Side-chain swaps in a minibinder against a bis(5'-nucleosyl)-tetraphosphatase

The starting design was a 63-residue minibinder that rested two helices and a loop against its target, the symmetrical bis(5'-nucleosyl)-tetraphosphatase of Eubacteriales, or possibly one domain of it. All structures and changes in binding described here came from computational prediction, and none was measured in the laboratory.

Target sequence: MDIQQANELAQRSMSTKRFSHTLRVVQWAQELAEKHHVDEVKAQIAAYLHDIKKEISLQEQIKLAKEWQLSQYAAAEDHPHVLHGPLAAYWLEHEGGYKDAEVLAAIANHTLGAPGMGKLEMLIYSADLTEPHRTFPNVDKLRQSLYDNLENGTLLCVEHTLNYLRKSKRVIHPQTRLTYEDLKRRQKFADR

Starting binder sequence: MRFRPFSDLSFRERNKLTARLVYLRVYDGNEELARKVIAALRSGDVSGMSSREREEARALLRF

In silico complex, binder last:
Amino acid sequence: MDIQQANELAQRSMSTKRFSHTLRVVQWAQELAEKHHVDEVKAQIAAYLHDIKKEISLQEQIKLAKEWQLSQYAAAEDHPHVLHGPLAAYWLEHEGGYKDAEVLAAIANHTLGAPGMGKLEMLIYSADLTEPHRTFPNVDKLRQSLYDNLENGTLLCVEHTLNYLRKSKRVIHPQTRLTYEDLKRRQKFADR
Amino acid sequence: MRFRPFSDLSFRERNKLTARLVYLRVYDGNEELARKVIAALRSGDVSGMSSREREEARALLRF
Repeated sequence: MDIQQANELAQRSMSTKRFSHTLRVVQWAQELAEKHHVDEVKAQIAAYLHDIKKEISLQEQIKLAKEWQLSQYAAAEDHPHVLHGPLAAYWLEHEGGYKDAEVLAAIANHTLGAPGMGKLEMLIYSADLTEPHRTFPNVDKLRQSLYDNLENGTLLCVEHTLNYLRKSKRVIHPQTRLTYEDLKRRQKFADR
Repeated sequence: MRFRPFSDLSFRERNKLTARLVYLRVYDGNEELARKVIAALRSGDVSGMSSREREEARALLRF
């Protein structure tokens, strides 16, 4: 799959509003990829495709997750908004014949992160949270932190997500807890 | 044993490993082994792991 094919697939898979968000994620992801010497083609493909299963019904997402043995991402019924990443990655491999493990992991893990995230995974997770039209308080600080240091900026993005979930009284998925612990450990060794 | 780094794992192998690490960390409460396995798979360096820990880690990598 090339960038043009990813663009076309994304456009036909979602509403105009979500595709506009997708285009902004692509733009920001490409800029971060250039700055941090991450494969810009992979960054654009992953960004285009990260939300292709977002707009199918929640009930259909849960059904497919069970059918495809992806229920680990929906460990509780209060985590249903995190399934679309894993569903997209699984579908791309099965239906699209797409085999790039790095791109598939970046798509799958863009909502929860994962322990051991590589640069592309960190980049897509963070670009989704901080694309140019996000306006939550301090988002500009997150964008600058990501530009300065992808790993530290991603840690700050995960902290933001954890704080948001706590304030909203939502359950934190154990995979995101492991994501935070891993990134925090990396920062500790980098500062020594 | 060769610890295949995260970059050598297929999407499905990575998915299974992540589920096993969540179980190890959350249900078994083995934070230290989970941390060491994650670090080793990032770097390829197992020097901080005992022989017993390496053997337990190998079991997590059997797909």

The binder's first helix ran from a largely hydrophobic patch around target Tyr90 and Leu104, past the loop carrying target Pro115, to target Pro174 and Leu178. Its second helix faced the charged target residues Glu181, Asp182, Arg185 and Arg186. Each variant carried two swaps in the binder and was compared with the template, the best design up to that point.

1. F11H+R14N was classed by prediction as strongly affinity-reducing. In the first helix, Phe11 had lain against target Ala89, Tyr90, Leu104 and Ala108, whereas the more polar histidine shifted to Ala101, Glu102 and Ala105. Asn14 kept the arginine's hydrogen bond to the target's Pro115 backbone but lost its salt bridge with Glu121. Either change could have been costly.

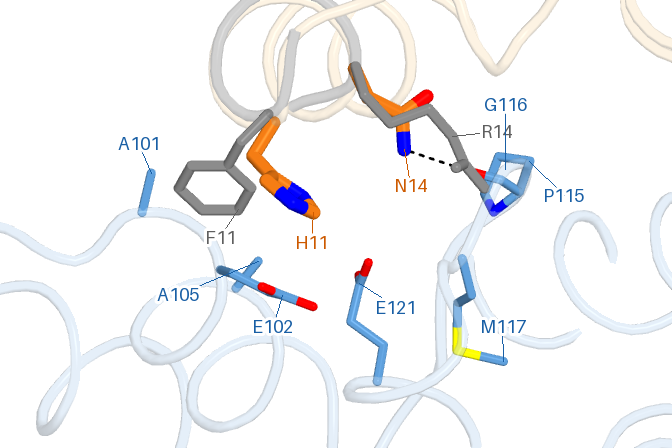
F11H+R14N near target Ala101, Ala105, Pro115 and Glu121, with the old binder overlaid on the new pose (old side chains gray, new ones orange, target residues blue). Here and below, any dashes link polar atoms that lie close in one sampled model; some don't hold up in repeat predictions, and the text doesn't count them.

2. V22P+R25T left the predicted hold on the target far looser than the template's, and the variant could not be placed reliably. Val22 had touched target Pro174 and Gln175, while Arg25 had met Leu178 and paired with Glu181. Proline may have distorted the first helix, and threonine could not supply the charge.

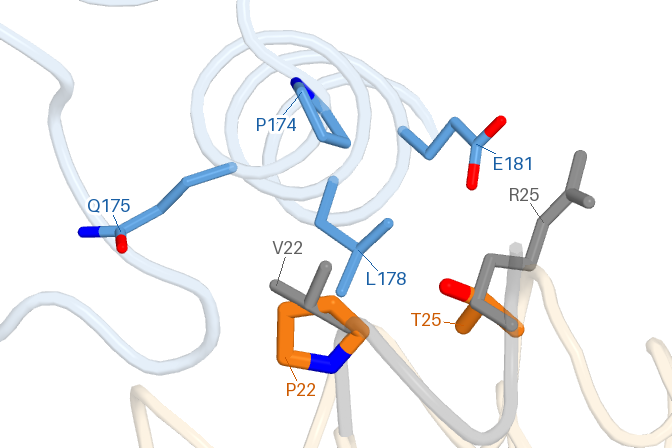
V22P+R25T overlaid on the earlier pose, beside target Pro174, Gln175, Leu178 and Glu181.

3. It would seem that F6D+V22I left predicted affinity far lower. Phe6, in a binder loop, had covered target Pro115 and Gly116, where aspartate found no lasting partner. Ile22 kept the valine's contacts and added target Leu178, making loss of the ring the likelier cause, although binder Arg42 also lost its salt bridge with target Asp182.

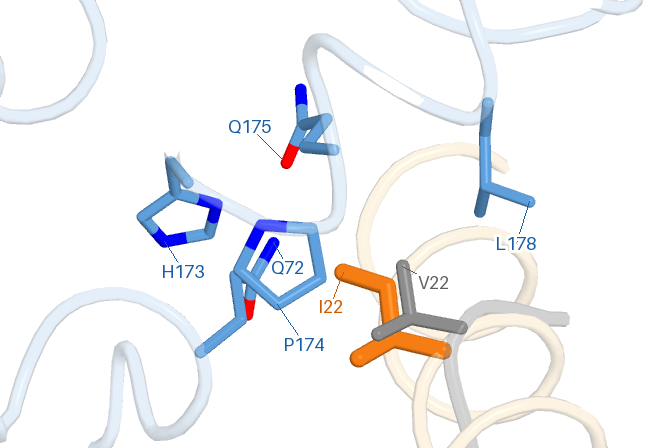
V22I beside target Pro174, Gln175 and Leu178.

4. The prediction for R14N+N15Q was affinity-reducing. This time Asn14 made no persistent contact with the target. Asn15, next along the first helix, had hydrogen-bonded to target Gln72 and Tyr73, but the longer glutamine bonded only to Gln72. Both swaps thus thinned the polar interface.

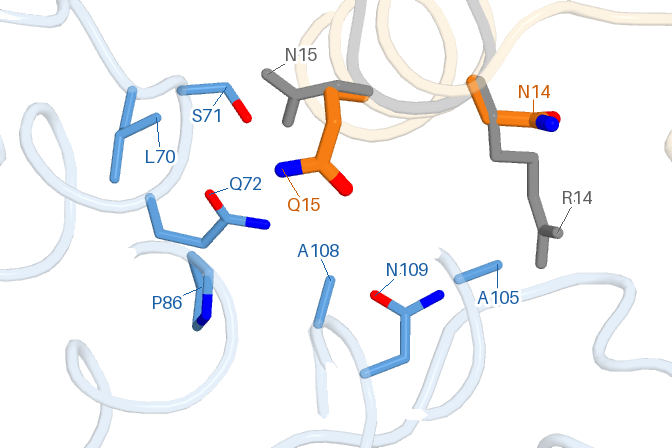
R14N+N15Q near target Gln72, Ala105 and Asn109.

5. With R14Q+R35K, the modelled grip was far looser, and no dependable binding position emerged. Neutral glutamine could not reproduce the salt bridge from Arg14 to target Glu121. In the second helix, lysine retained the positive charge that Arg35 had held beside target Arg185, so the first swap was the more suspect.

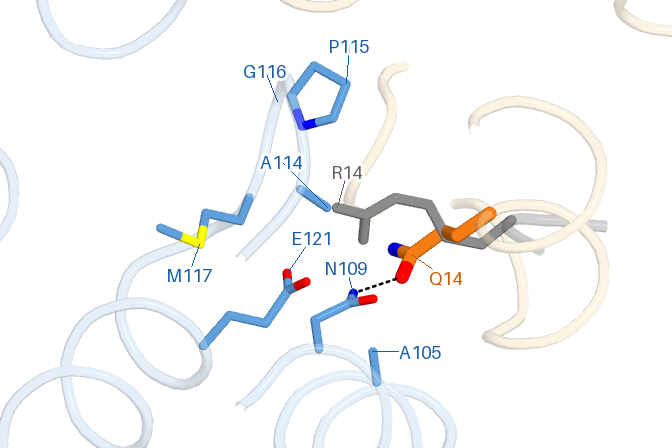
R14Q near target Pro115, Gly116 and Glu121.

6. F11W+N15S appeared to raise predicted affinity, and the variant became the template. Trp11 kept the phenylalanine's partners, extended to target Leu70, Pro86 and Ala105, and hydrogen-bonded to Glu93, although binder Arg12 lost its salt bridge with that glutamate. The small Ser15 still bonded to target Gln72 and Tyr73. Fuller coverage of the hydrophobic patch plausibly drove the gain, but the swaps were not tested separately.

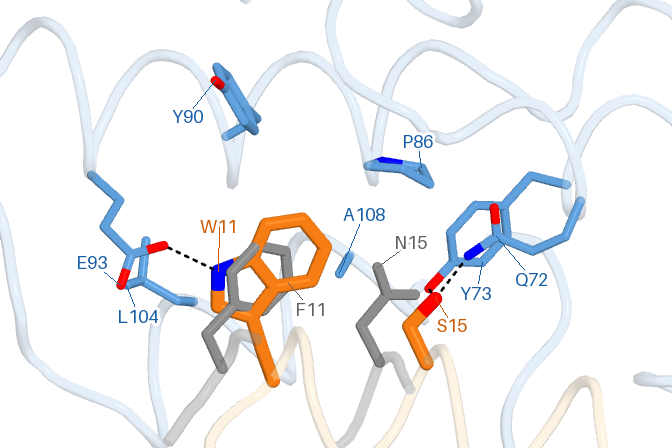
F11W+N15S among target Gln72, Tyr73, Pro86, Tyr90, Glu93 and Leu104.

7. T18K+V22L fell into the strongly affinity-reducing class of predictions, with no trustworthy model of the complex. Thr18 had sat against target Pro115 and Gln175, and Val22, a helical turn away, against Pro174, Gln175 and Leu178. The longer side chains may have crowded this stretch, with lysine also bringing a charge into it.

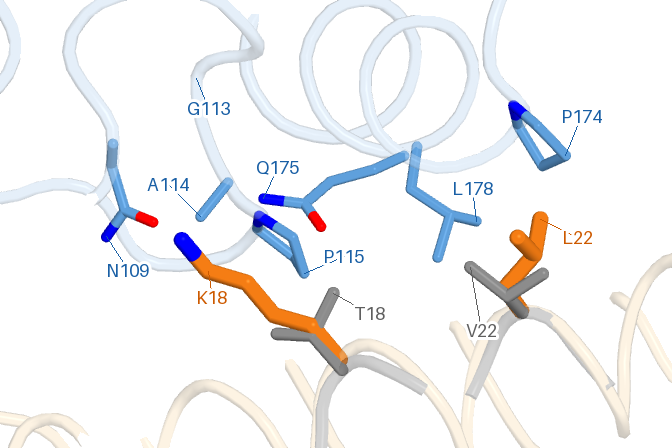
T18K+V22L overlaid on the earlier pose, beside target Pro115, Pro174, Gln175 and Leu178.

8. R2K+T18I loosened the predicted hold relative to the template. Neither residue at loop position 2 engaged the target steadily, and Ile18 touched target Pro115 and Gln175 as threonine had. Binder Val22 lost target Leu178 while Val26 gained Pro174, but these shifts did not clearly explain the decline.

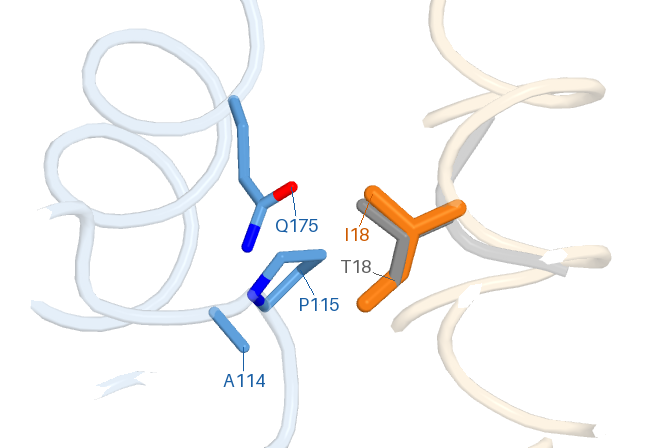
T18I beside target Ala114, Pro115 and Gln175.

9. Computed affinity seemed far lower with R12W+R14N. Trp12, in the first helix, kept the arginine's contacts with target Leu70 and Tyr90 but not its hydrogen bond to the Trp68 backbone. Asn14 again disengaged from target Pro115 and Glu121. The disturbance apparently spread, since binder Trp11 lost target Leu70 and Pro86, and Ser15 lost its bond to Tyr73.

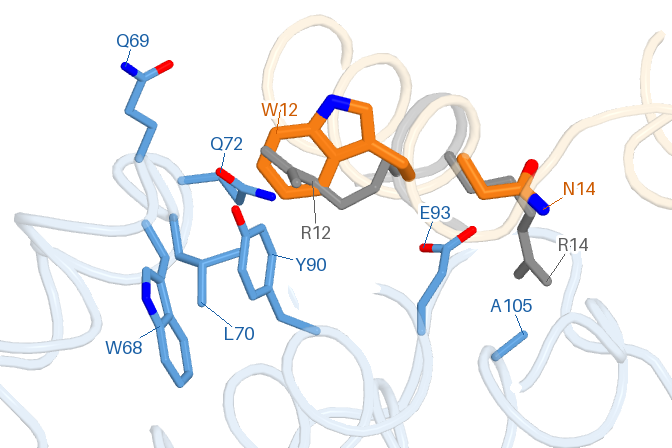
R12W+R14N near target Trp68, Leu70, Tyr90 and Glu93.

10. W11Y+R35W was predicted to be strongly affinity-reducing. Tyr11 reached only target Ala89, Leu104 and Ala108, and lacked the hydrogen bond to Glu93. Trp35 spread beyond target Arg185 to Leu178, Glu181 and Asp182, while binder Ile38 lost Asp182. The added bulk either failed to offset the smaller ring at position 11 or was itself unfavorable.

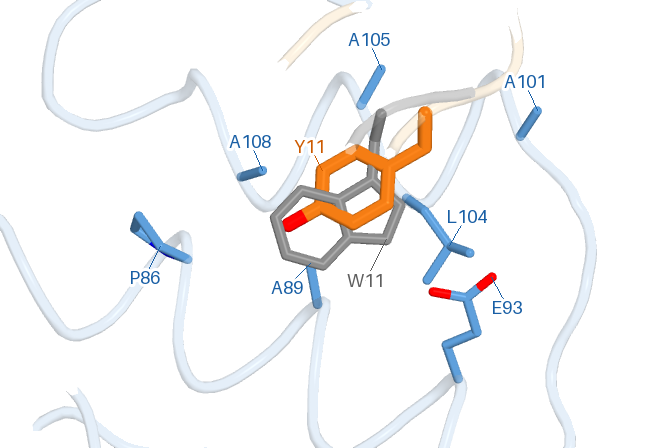
W11Y among target Ala89, Glu93, Leu104 and Ala108.

11. A19Q+R35A tightened the modelled hold on the target, and both swaps passed into the template. Gln19, in the first helix, lay against target Gln72 as alanine had, and Ala35 still touched target Arg185. Removing a positive charge beside that arginine may have helped, but the unchanged partners left the cause uncertain.

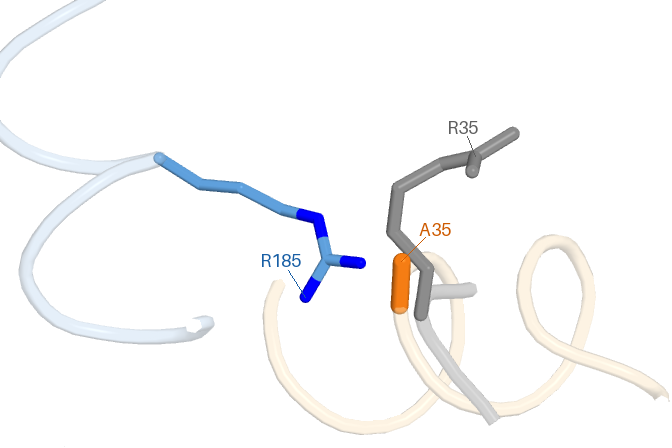
R35A beside target Arg185.

12. R12L+L60K seemed to leave predicted affinity lower. Arg12 had rested on target Tyr90, whereas leucine only grazed Leu70 and His94. Position 60, in the third helix, stayed clear of the interface with either residue. The lost tyrosine contact was the more direct explanation, though an effect on the binder's fold remained possible.

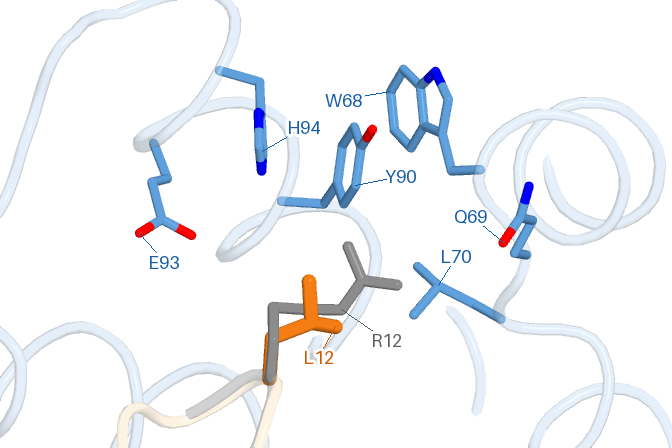
R12L near target Leu70, Tyr90 and His94.

13. F6K+R42W was computed to be affinity-reducing. Lys6, like the earlier aspartate, left target Pro115 and Gly116 without the ring's cover. In the second helix, Trp42 touched target Met117 and Arg186, and it removed the like charge near Arg186 at the price of the salt bridge with Asp182. Both losses may have contributed.

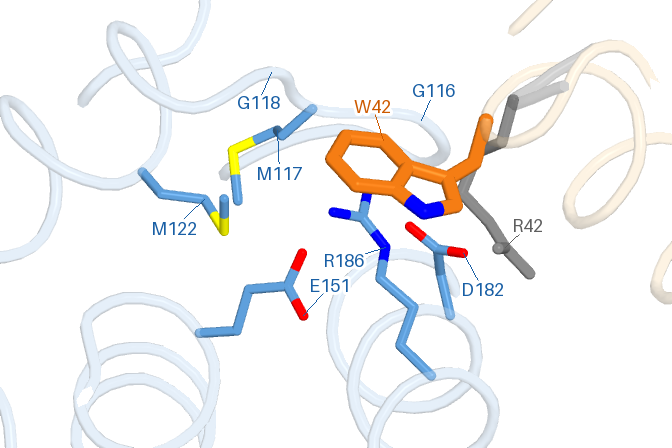
R42W near target Met117, Asp182 and Arg186.

14. R12L+S15P left the expected grip far looser than the template's. Leu12 again gave up target Tyr90, only brushing Leu70 and Glu93. Pro15 stayed against target Gln72 and Tyr73 without the serine's hydrogen bonds. Since R12L had also featured in a milder decline, the proline probably added harm, through those lost bonds or strain in the helix.

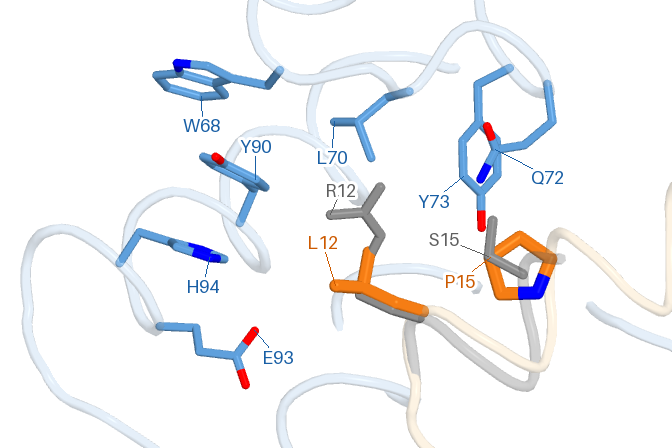
R12L+S15P near target Leu70, Gln72, Tyr73 and Tyr90.

15. It would seem that W11F+R25A lowered predicted affinity. Phe11 returned to its original footprint, relinquishing target Leu70, Pro86, Ala105 and the hydrogen bond to Glu93. Ala25 kept target Leu178 and escaped the like charge of Arg177, but lost the salt bridge with Glu181. A restored pairing of binder Arg12 with target Glu93 evidently did not compensate.

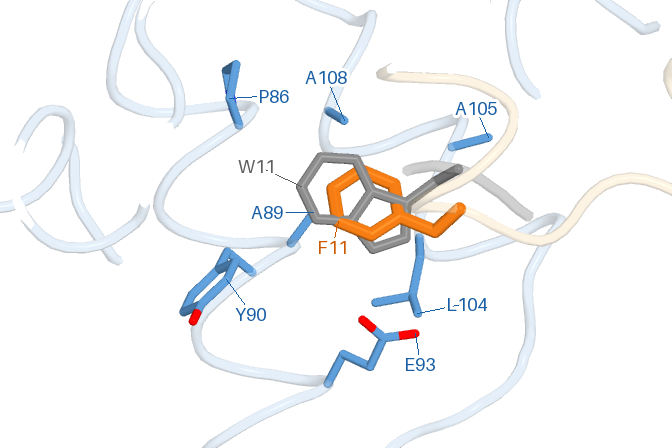
W11F among target Pro86, Ala89, Tyr90, Glu93 and Leu104.

16. The predicted class of F6N+A35V was affinity-reducing. Asn6 traded the ring's packing for a hydrogen bond to the backbone of target Gly116, and binder Arg14 lost its bond to target Pro115. Val35 touched target Arg185 as alanine had, suggesting that the cost lay mainly at position 6.

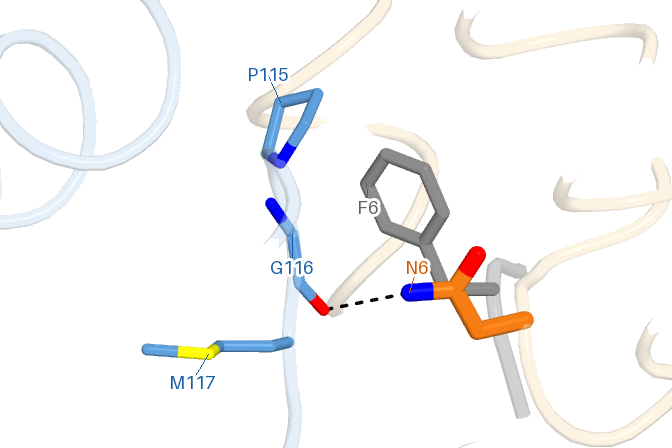
F6N beside target Pro115, Gly116 and Met117.

The best design overall was variant 11, which carried F11W+N15S+A19Q+R35A. It was predicted to bind better than the starting design, and its interface was modelled with confidence.

Final binder sequence: MRFRPFSDLSWRERSKLTQRLVYLRVYDGNEELAAKVIAALRSGDVSGMSSREREEARALLRF

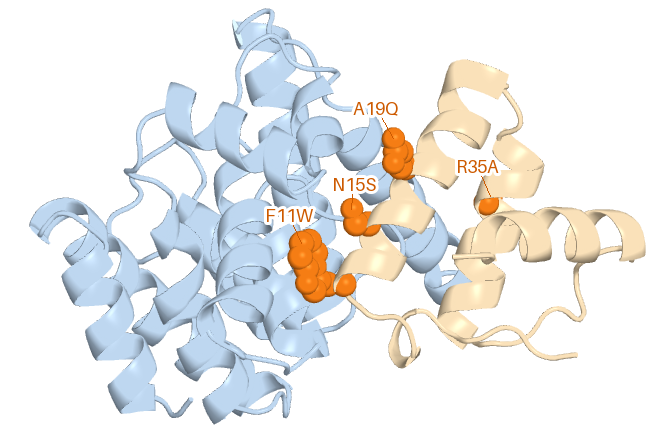
The whole final complex, with the target pale blue, the binder pale orange and the side chains that differ from the start as orange spheres.

Because swaps came in pairs, the preferences at single positions remained inferences. The predictions favored tryptophan at binder position 11, spanning the target's hydrophobic patch and bonding to Glu93, and phenylalanine at position 6 over target Pro115 and Gly116. They favored Arg14, which tied the target's Pro115 backbone to Glu121, and a short polar residue at position 15 that could bond to both Gln72 and Tyr73. Compact Thr18 and Val22 suited the surface around target Pro115, Pro174 and Gln175. Arginines at binder positions 12, 25 and 42 were best kept for target Tyr90, Glu181 and Asp182, respectively, while the best design placed Gln19 by target Gln72 and a small, neutral Ala35 by target Arg185. The predictions argued against proline in the first helix, smaller rings at position 11, polar or charged residues at position 6, larger side chains at positions 18 and 22, and any loss of the charge at position 14.